Sequence edits in a minibinder against bacterial ADP-ribosylation/crystallin J1

The starting design is an 83-residue minibinder that lays its second helix across the target, ADP-ribosylation/crystallin J1 from Bacteria, with an N-terminal loop alongside. All structures and outcomes here are computed rather than measured, each effect being inferred from the modelled interface.

Target sequence: MAPPIYKNQNNTTVLYRPVGQKELDLIQESGYTTFPARLPHQPIFYPVLNEEYAIQIARDWNTKDKASGYVGYVTRFQVKSDFLQRYTVQTVGGLQHQEYWIPAEDLDNFNTHIVGKIEVIAEFRNEE

Starting design: MKELDISFSFDPENPPEELKKDPEFLAVILSRLIASQKLAKKRGNKEVVQEANEILDYFAEEIDNFSEEGQAVIRKALKKAKQ

In silico complex, binder last:
């Protein structure tokens, strides 16, 4: 059975995104309200539905990744559920690997449907 | 260094050991790569398509270094990339 997807009484869906230091700095610059535009090499934005999935990427991948600054953060945010109906949940590895595939050109519109702030809920670093 | 998204990158000269040990996560990475490449093809973004091909070439060249399950994941991704 796949992990639960959390919705709340305001018709929002809780999503997660693991980020490195550069992306977090840009999120901070936005006042924790938006994710930054994708680079030209990144045609898809990947918000994930499972906290454990986001933790796996932040802890096991971002901490070893030079472009991330050898640090992984897990962000949590809420998006209007009706906006998400235009996209299909993708299960791409194990059952806990659920995500949306948001085209980069849709990200500005996606950001306008974020409700409240993007929260940092975990941080992982190399031990040194 | 090739970036898979802004949060992390793939370096063929220094590939993450996790991908050899976790076929489920390997499937995550390759699924994202194929989705990205297919969208780039639709948009005519030849640069992103070529970058994805370079990463796929790494997996094709190194396939024998993966477990049997990992090899199956790689073969599936390579097949999807040609579609």
């Amino acid at each position: 059975m796949a992990p639960p997807i959390y919705k709340n009484q305001n018709n929002t869906t809780v999503l997660y995104r693991p980020v490195g230091q550069k992306e977090l700095d840009l999120i901070q610059e936005s006042g924790y309200t938006t994710f930054p535009a994708r680079l030209p090499h990144q045609p898809i934005f990947y918000p994930v539905l499972n906290e454990e999935y986001a933790i796996q990427i932040a802890r096991d991948w971002n901490t070893k990744d030079k472009a991330s600054g050898y640090v992984g953060y897990v962000t949590r945010f809420q998006v209007k559920s009706d906006f998400l109906q235009r996209y299909t949940v993708q299960t791409v590895g194990g059952l806990q690997h659920q995500e949306y595939w948001i085209p980069a050109e849709d990200l500005d519109n996606f950001n306008t449907h974020i409700v409240g702030k993007i929260e940092v809920i975990a941080e992982f670093r190399n031990e040194e | 260094m090739k970036e898979l998204d802004i949060s992390f990158s793939f370096d063929p000269e220094n590939p993450p050991e996790e991908l050899k040990k976790d076929p489920e996560f390997l499937a995550v990475i390759l699924s994202r790569l194929i989705a990205s490449q297919k969208l780039a093809k639709k948009r005519g973004n030849k640069e992103v398509v070529q970058e994805a091909n370079e990463i796929l070439d790494y997996f094709a060249e190194e396939i024998d270094n993966f477990s049997e399950e990992g090899q199956a994941v790689i073969r599936k991704a390579l097949k999807k990339a040609k579609q």

The binder's Pro16, Leu19, Phe25 and Ile29 gather around Trp61 on a target helix. Along binder helix 2, Val28 meets the target's Tyr53, Val92 and His97, Arg32 pairs with its Glu99, and Ala35 and Leu39 rest on its loops. Every edit is to the binder, and each candidate is made from and compared with the incumbent, the best design so far.

1. The first candidate carries p.Lys21Asn and p.Leu39Phe and scores above the starting design. Position 21, in helix 1, has no lasting target contact in either form. In helix 2, Phe39 lies against the target's Pro43, Ile44 and Pro103, as leucine did. A broad ring may cover this nonpolar patch better, although neither edit is tested alone. Both are carried into the new incumbent.

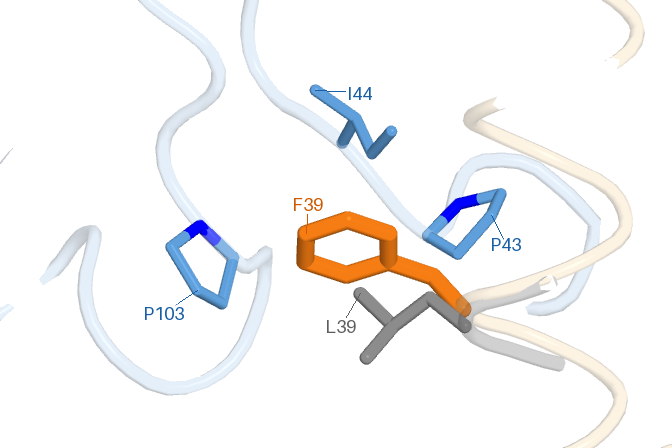
The p.Leu39Phe edit beside target Pro43, Ile44 and Pro103, with the old side chain gray, the new one orange and target residues blue. Dashes in these pictures mark polar contacts in a single prediction; the text goes by what most predictions agree on, which may be fewer bonds.

2. Together, p.Phe8Trp and p.Arg43His are predicted to be deleterious. Loop residue Trp8 reaches the target's Trp61, whereas Phe8 has no stable partner in this incumbent. The shorter, mostly uncharged His43 gives up the salt bridge to target Glu105, and binder Glu24 loses target Gln96 and His97. These losses may outweigh the added aromatic contact.

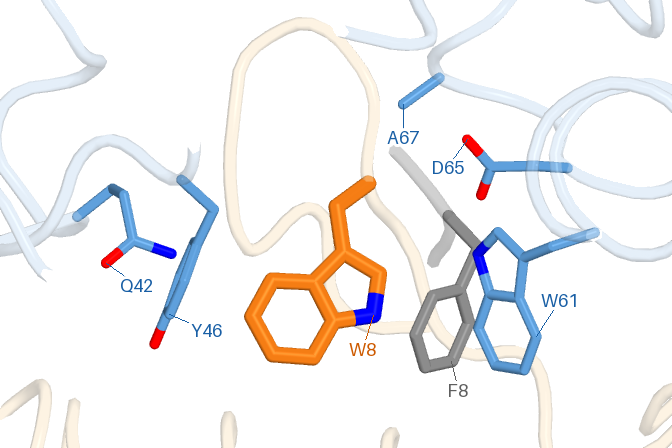
The p.Phe8Trp edit near target Trp61, Tyr46 and Asp65.

3. With p.Ser7Tyr and p.Ala35Tyr, the candidate scores below the incumbent. Tyr7 gains contact with target Pro18 and a backbone hydrogen bond to target Asn62, while Tyr35 adds target Ile44 to the Trp101 contact that alanine makes. However, binder Arg32 and Ser36 lose packing on target Glu99 and Pro43, respectively, so the added bulk may unsettle helix 2.

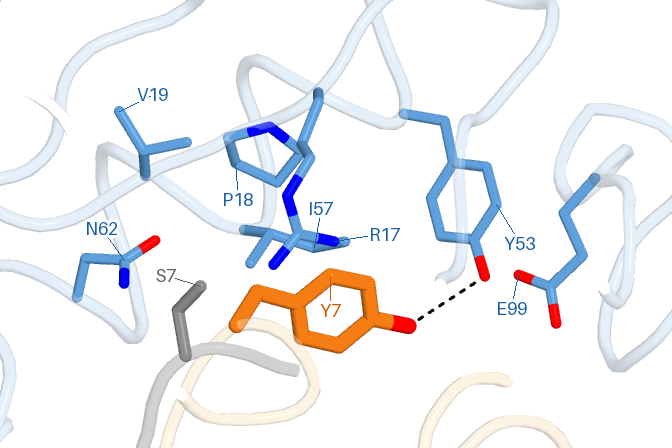
The p.Ser7Tyr edit near target Pro18 and Asn62.

4. Combining p.Glu18Lys with p.Arg32Tyr is predicted to be strongly deleterious. In helix 1, the charge reversal trades a salt bridge with target Lys64 for one with Asp60, close to the target's like-charged Arg59. Tyr32 hydrogen-bonds to target Tyr53 and Glu99, but lacks arginine's salt bridge to Glu99 and backbone hydrogen bond to target Tyr46. A neutral ring plausibly suits this acidic site less well.

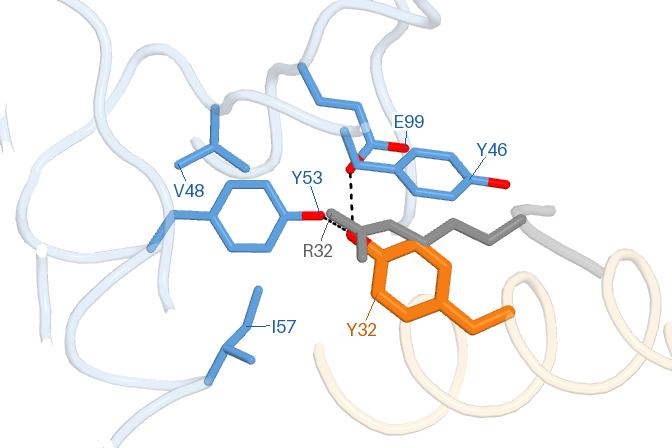
The p.Arg32Tyr edit among target Tyr46, Tyr53 and Glu99.

5. The pair p.Arg32Lys and p.Arg43Lys scores far below the incumbent. The lysines preserve the salt bridges to target Glu99 and Glu105, although Lys32 no longer packs against Glu99. Charge alone therefore seems insufficient: arginine's flat guanidinium group, with its several hydrogen-bond donors, may matter at one or both positions.

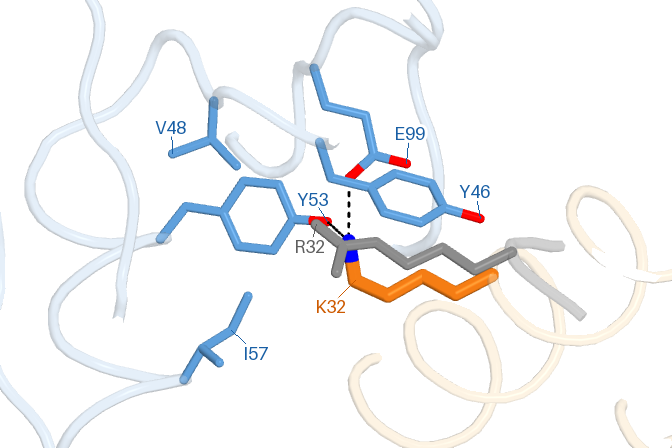
The p.Arg32Lys edit beside target Tyr46, Tyr53 and Glu99.

6. Introducing p.Glu3Lys and p.Glu18Ser is predicted to be neutral. Near the N-terminus, Lys3 abandons glutamate's contacts with target Gln42 and Ala67. Ser18 loses the salt bridge to target Lys64 and only grazes Trp61. Both glutamates appear dispensable, and the incumbent stays.

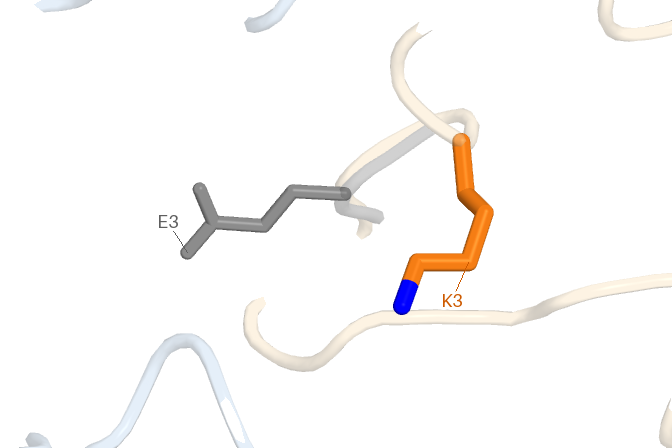
The p.Glu3Lys edit, with the old binder overlaid on the new pose and no target residue near enough to draw.

7. The edits p.Phe25Thr and p.Ala35Gly put the candidate far below the incumbent. Phe25 spans the target's Gln56, Ile57 and Trp61, but threonine reaches only Trp61. Gly35 lacks the methyl group that rests on target Trp101. Both edits remove nonpolar surface and introduce poorer helix formers, and either effect could contribute.

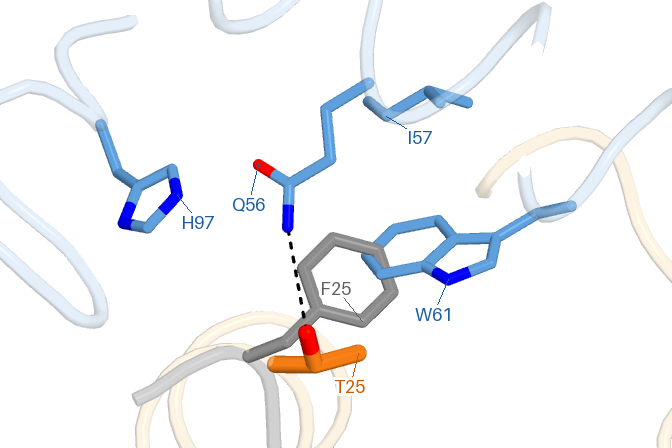
The p.Phe25Thr edit facing target Gln56, Ile57 and Trp61.

8. A strongly deleterious effect is predicted for p.Asp22Leu with p.Arg32Met. Loop residue Asp22 only brushes target Gln56, and leucine finds no regular partner. Met32 retains the contacts with target Tyr46 but none with Glu99, suggesting that a long neutral chain does only part of arginine's job.

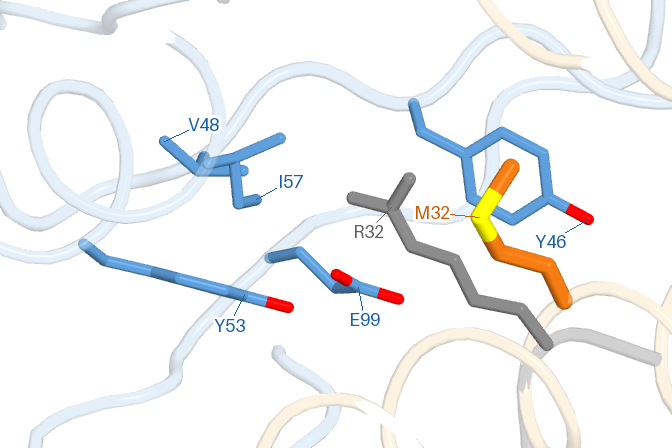
The p.Arg32Met edit near target Tyr46 and Glu99.

9. Pairing p.Glu3Lys with p.Ala40Leu gives a candidate that scores far below the incumbent. Lys3 again loses target Gln42. Leu40 presses on target Pro43, which alanine scarcely reaches, while binder Arg32 loses packing on target Glu99 and binder Asn45 its hydrogen bond to the target's Pro40 backbone. Since Lys3 is tolerated in candidate 6, crowding by Leu40 is the likelier cause.

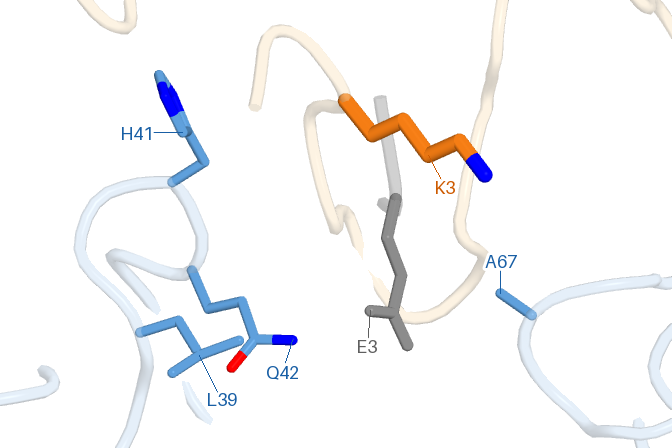
The p.Glu3Lys edit near target Gln42 and Ala67.

10. The combination of p.Phe8Met and p.Arg32Tyr is predicted to be strongly deleterious. Met8 gains contact with target Trp61 and a backbone hydrogen bond to target Asp65, but the binder's pose shifts. Tyr32 keeps only its packing against target Tyr46. As in candidate 4, the lost salt bridge to target Glu99 is a plausible contributor.

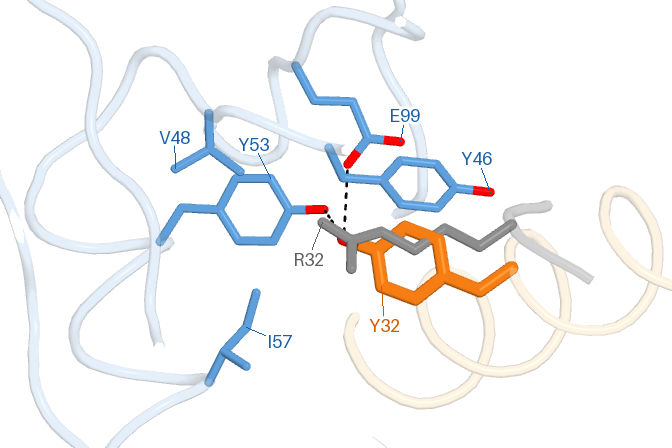
The p.Arg32Tyr edit in the site lined by target Tyr46, Tyr53 and Glu99.

11. With p.Ala40Pro and p.Arg43Lys, the design scores far below the incumbent. Neither new residue holds a target contact, so the salt bridge to target Glu105 disappears. Proline has no backbone amide hydrogen and may distort the end of helix 2, which could explain why Lys43 reaches Glu105 in candidate 5 but not here.

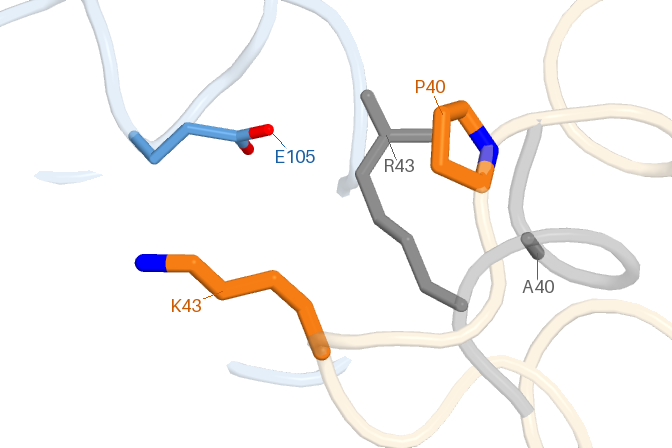
The p.Arg43Lys and p.Ala40Pro edits with target Glu105, the old binder overlaid on the new pose.

12. Jointly, p.Phe25Tyr and p.Arg32Met are predicted to be strongly deleterious. Tyr25 leaves the target's Gln56, Ile57 and Trp61 for Asp60, perhaps because its hydroxyl fits poorly in that largely nonpolar site. Met32 again holds target Tyr46 but not Glu99. The two losses cannot be weighed separately.

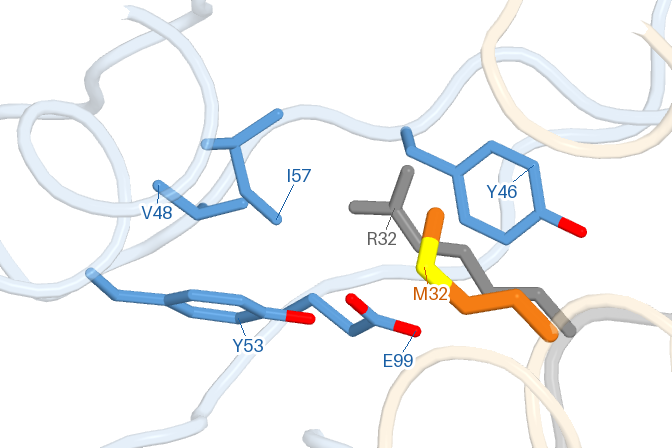
The p.Arg32Met edit beside target Tyr46, Tyr53 and Glu99.

13. The candidate bearing p.Ser7Gly and p.Ser9Thr scores above the incumbent. In the N-terminal loop, Thr9 keeps serine's hydrogen bond to target Asp65, and position 7 moves from skimming Asp65 to skimming target Tyr46 and Asn62. The contacts do not explain the gain, though glycine's flexibility and threonine's branching might favor a better loop shape. This candidate becomes the incumbent, with both edits carried forward.

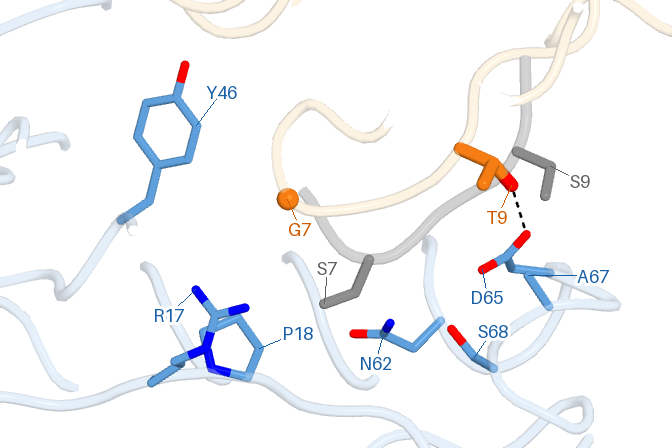
The p.Ser7Gly and p.Ser9Thr edits near target Tyr46, Asn62 and Asp65.

14. The predicted effect of p.Phe25Met with p.Ala27Gly is neutral. Met25 keeps target Gln56 and Trp61 while losing Ile57, and position 27 lies only at the fringe of target Gly93 before and after. A long nonpolar chain appears to stand in adequately for the ring. The incumbent is retained.

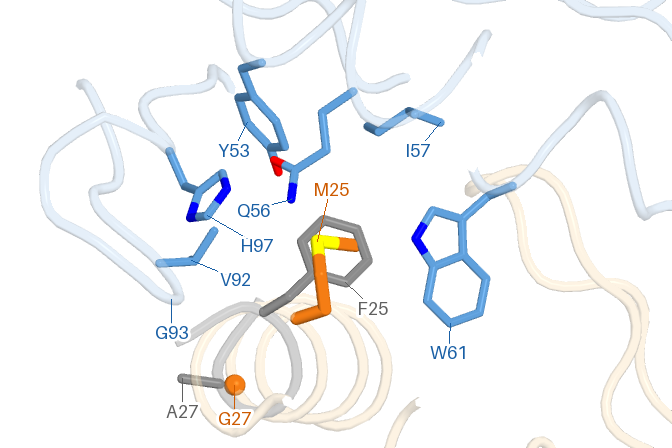
The p.Phe25Met and p.Ala27Gly edits near target Gln56, Ile57, Trp61 and Gly93.

15. Adding p.Pro15Val and p.Asn45Asp leaves the candidate about level with the incumbent, which stays. Loop position 15 has no persistent target contact with either residue. Aspartate lacks asparagine's side-chain donor, and the hydrogen bond to the target's Pro40 backbone is lost, as is binder Arg43's salt bridge to target Glu105. New packing of binder Phe10 on target Trp61 and Phe39 on target Trp101 may compensate.

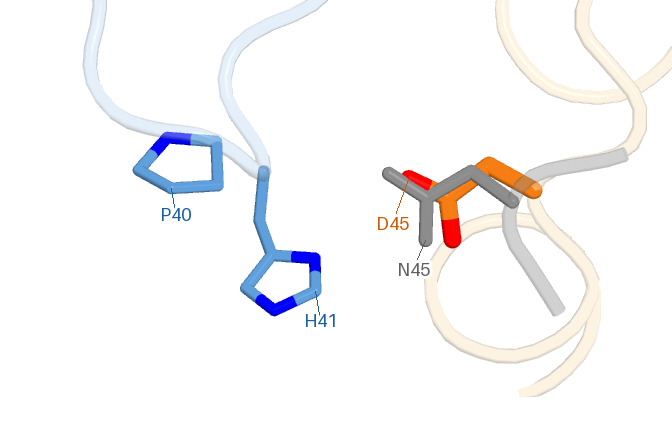
The p.Asn45Asp edit beside target Pro40 and His41.

16. Bringing p.Phe25Met and p.Asn45Asp together is predicted to be neutral. Met25 again covers target Gln56 and Trp61 without Ile57. The links to target Pro40 and Glu105 again lapse, while binder Phe39 gains target Trp101. Neither polar link seems essential, and the incumbent is unchanged.

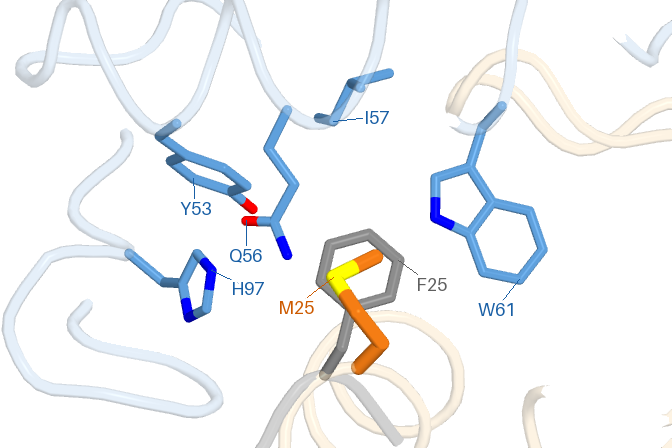
The p.Phe25Met edit beside target Gln56, Ile57 and Trp61.

The best design overall is candidate 13, carrying p.Ser7Gly, p.Ser9Thr, p.Lys21Asn and p.Leu39Phe. It scores above the start, and its interface is predicted with confidence.

Final design: MKELDIGFTFDPENPPEELKNDPEFLAVILSRLIASQKFAKKRGNKEVVQEANEILDYFAEEIDNFSEEGQAVIRKALKKAKQ

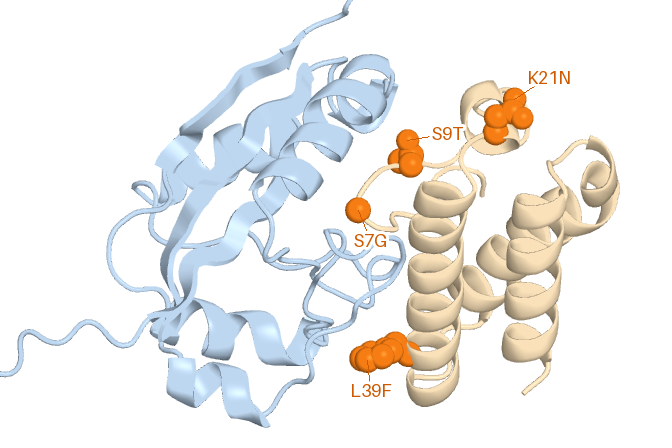
The final complex, with the target pale blue, the binder pale orange and side chains that differ from the start as orange spheres.

The predictions favor a binder that covers two nonpolar patches with an arginine between them. Around the target's Trp61, they favor a nonpolar cluster including phenylalanine or methionine at binder position 25. Over the target's Pro43, Ile44 and Pro103, the best design places Phe39, flanked by small alanines at 35 and 40. Between the patches, binder Val28 packs on target Tyr53, Val92 and His97, and Arg32 engages target Tyr46 and Glu99. Every candidate replacing Arg32, even with lysine, scores far lower, although each also carries a second edit. In the binder's loop, Gly7 and Thr9 are favored as a pair, with Thr9 bonding to target Asp65.

With the same caution about paired edits, the predictions argue against threonine or tyrosine at binder position 25, glycine or tyrosine at 35, and leucine or proline at 40. Arg43 is best kept, as candidates replacing it score lower, yet its salt bridge can lapse without evident cost. The polar contacts of binder Glu3, Glu18 and Asn45 appear optional.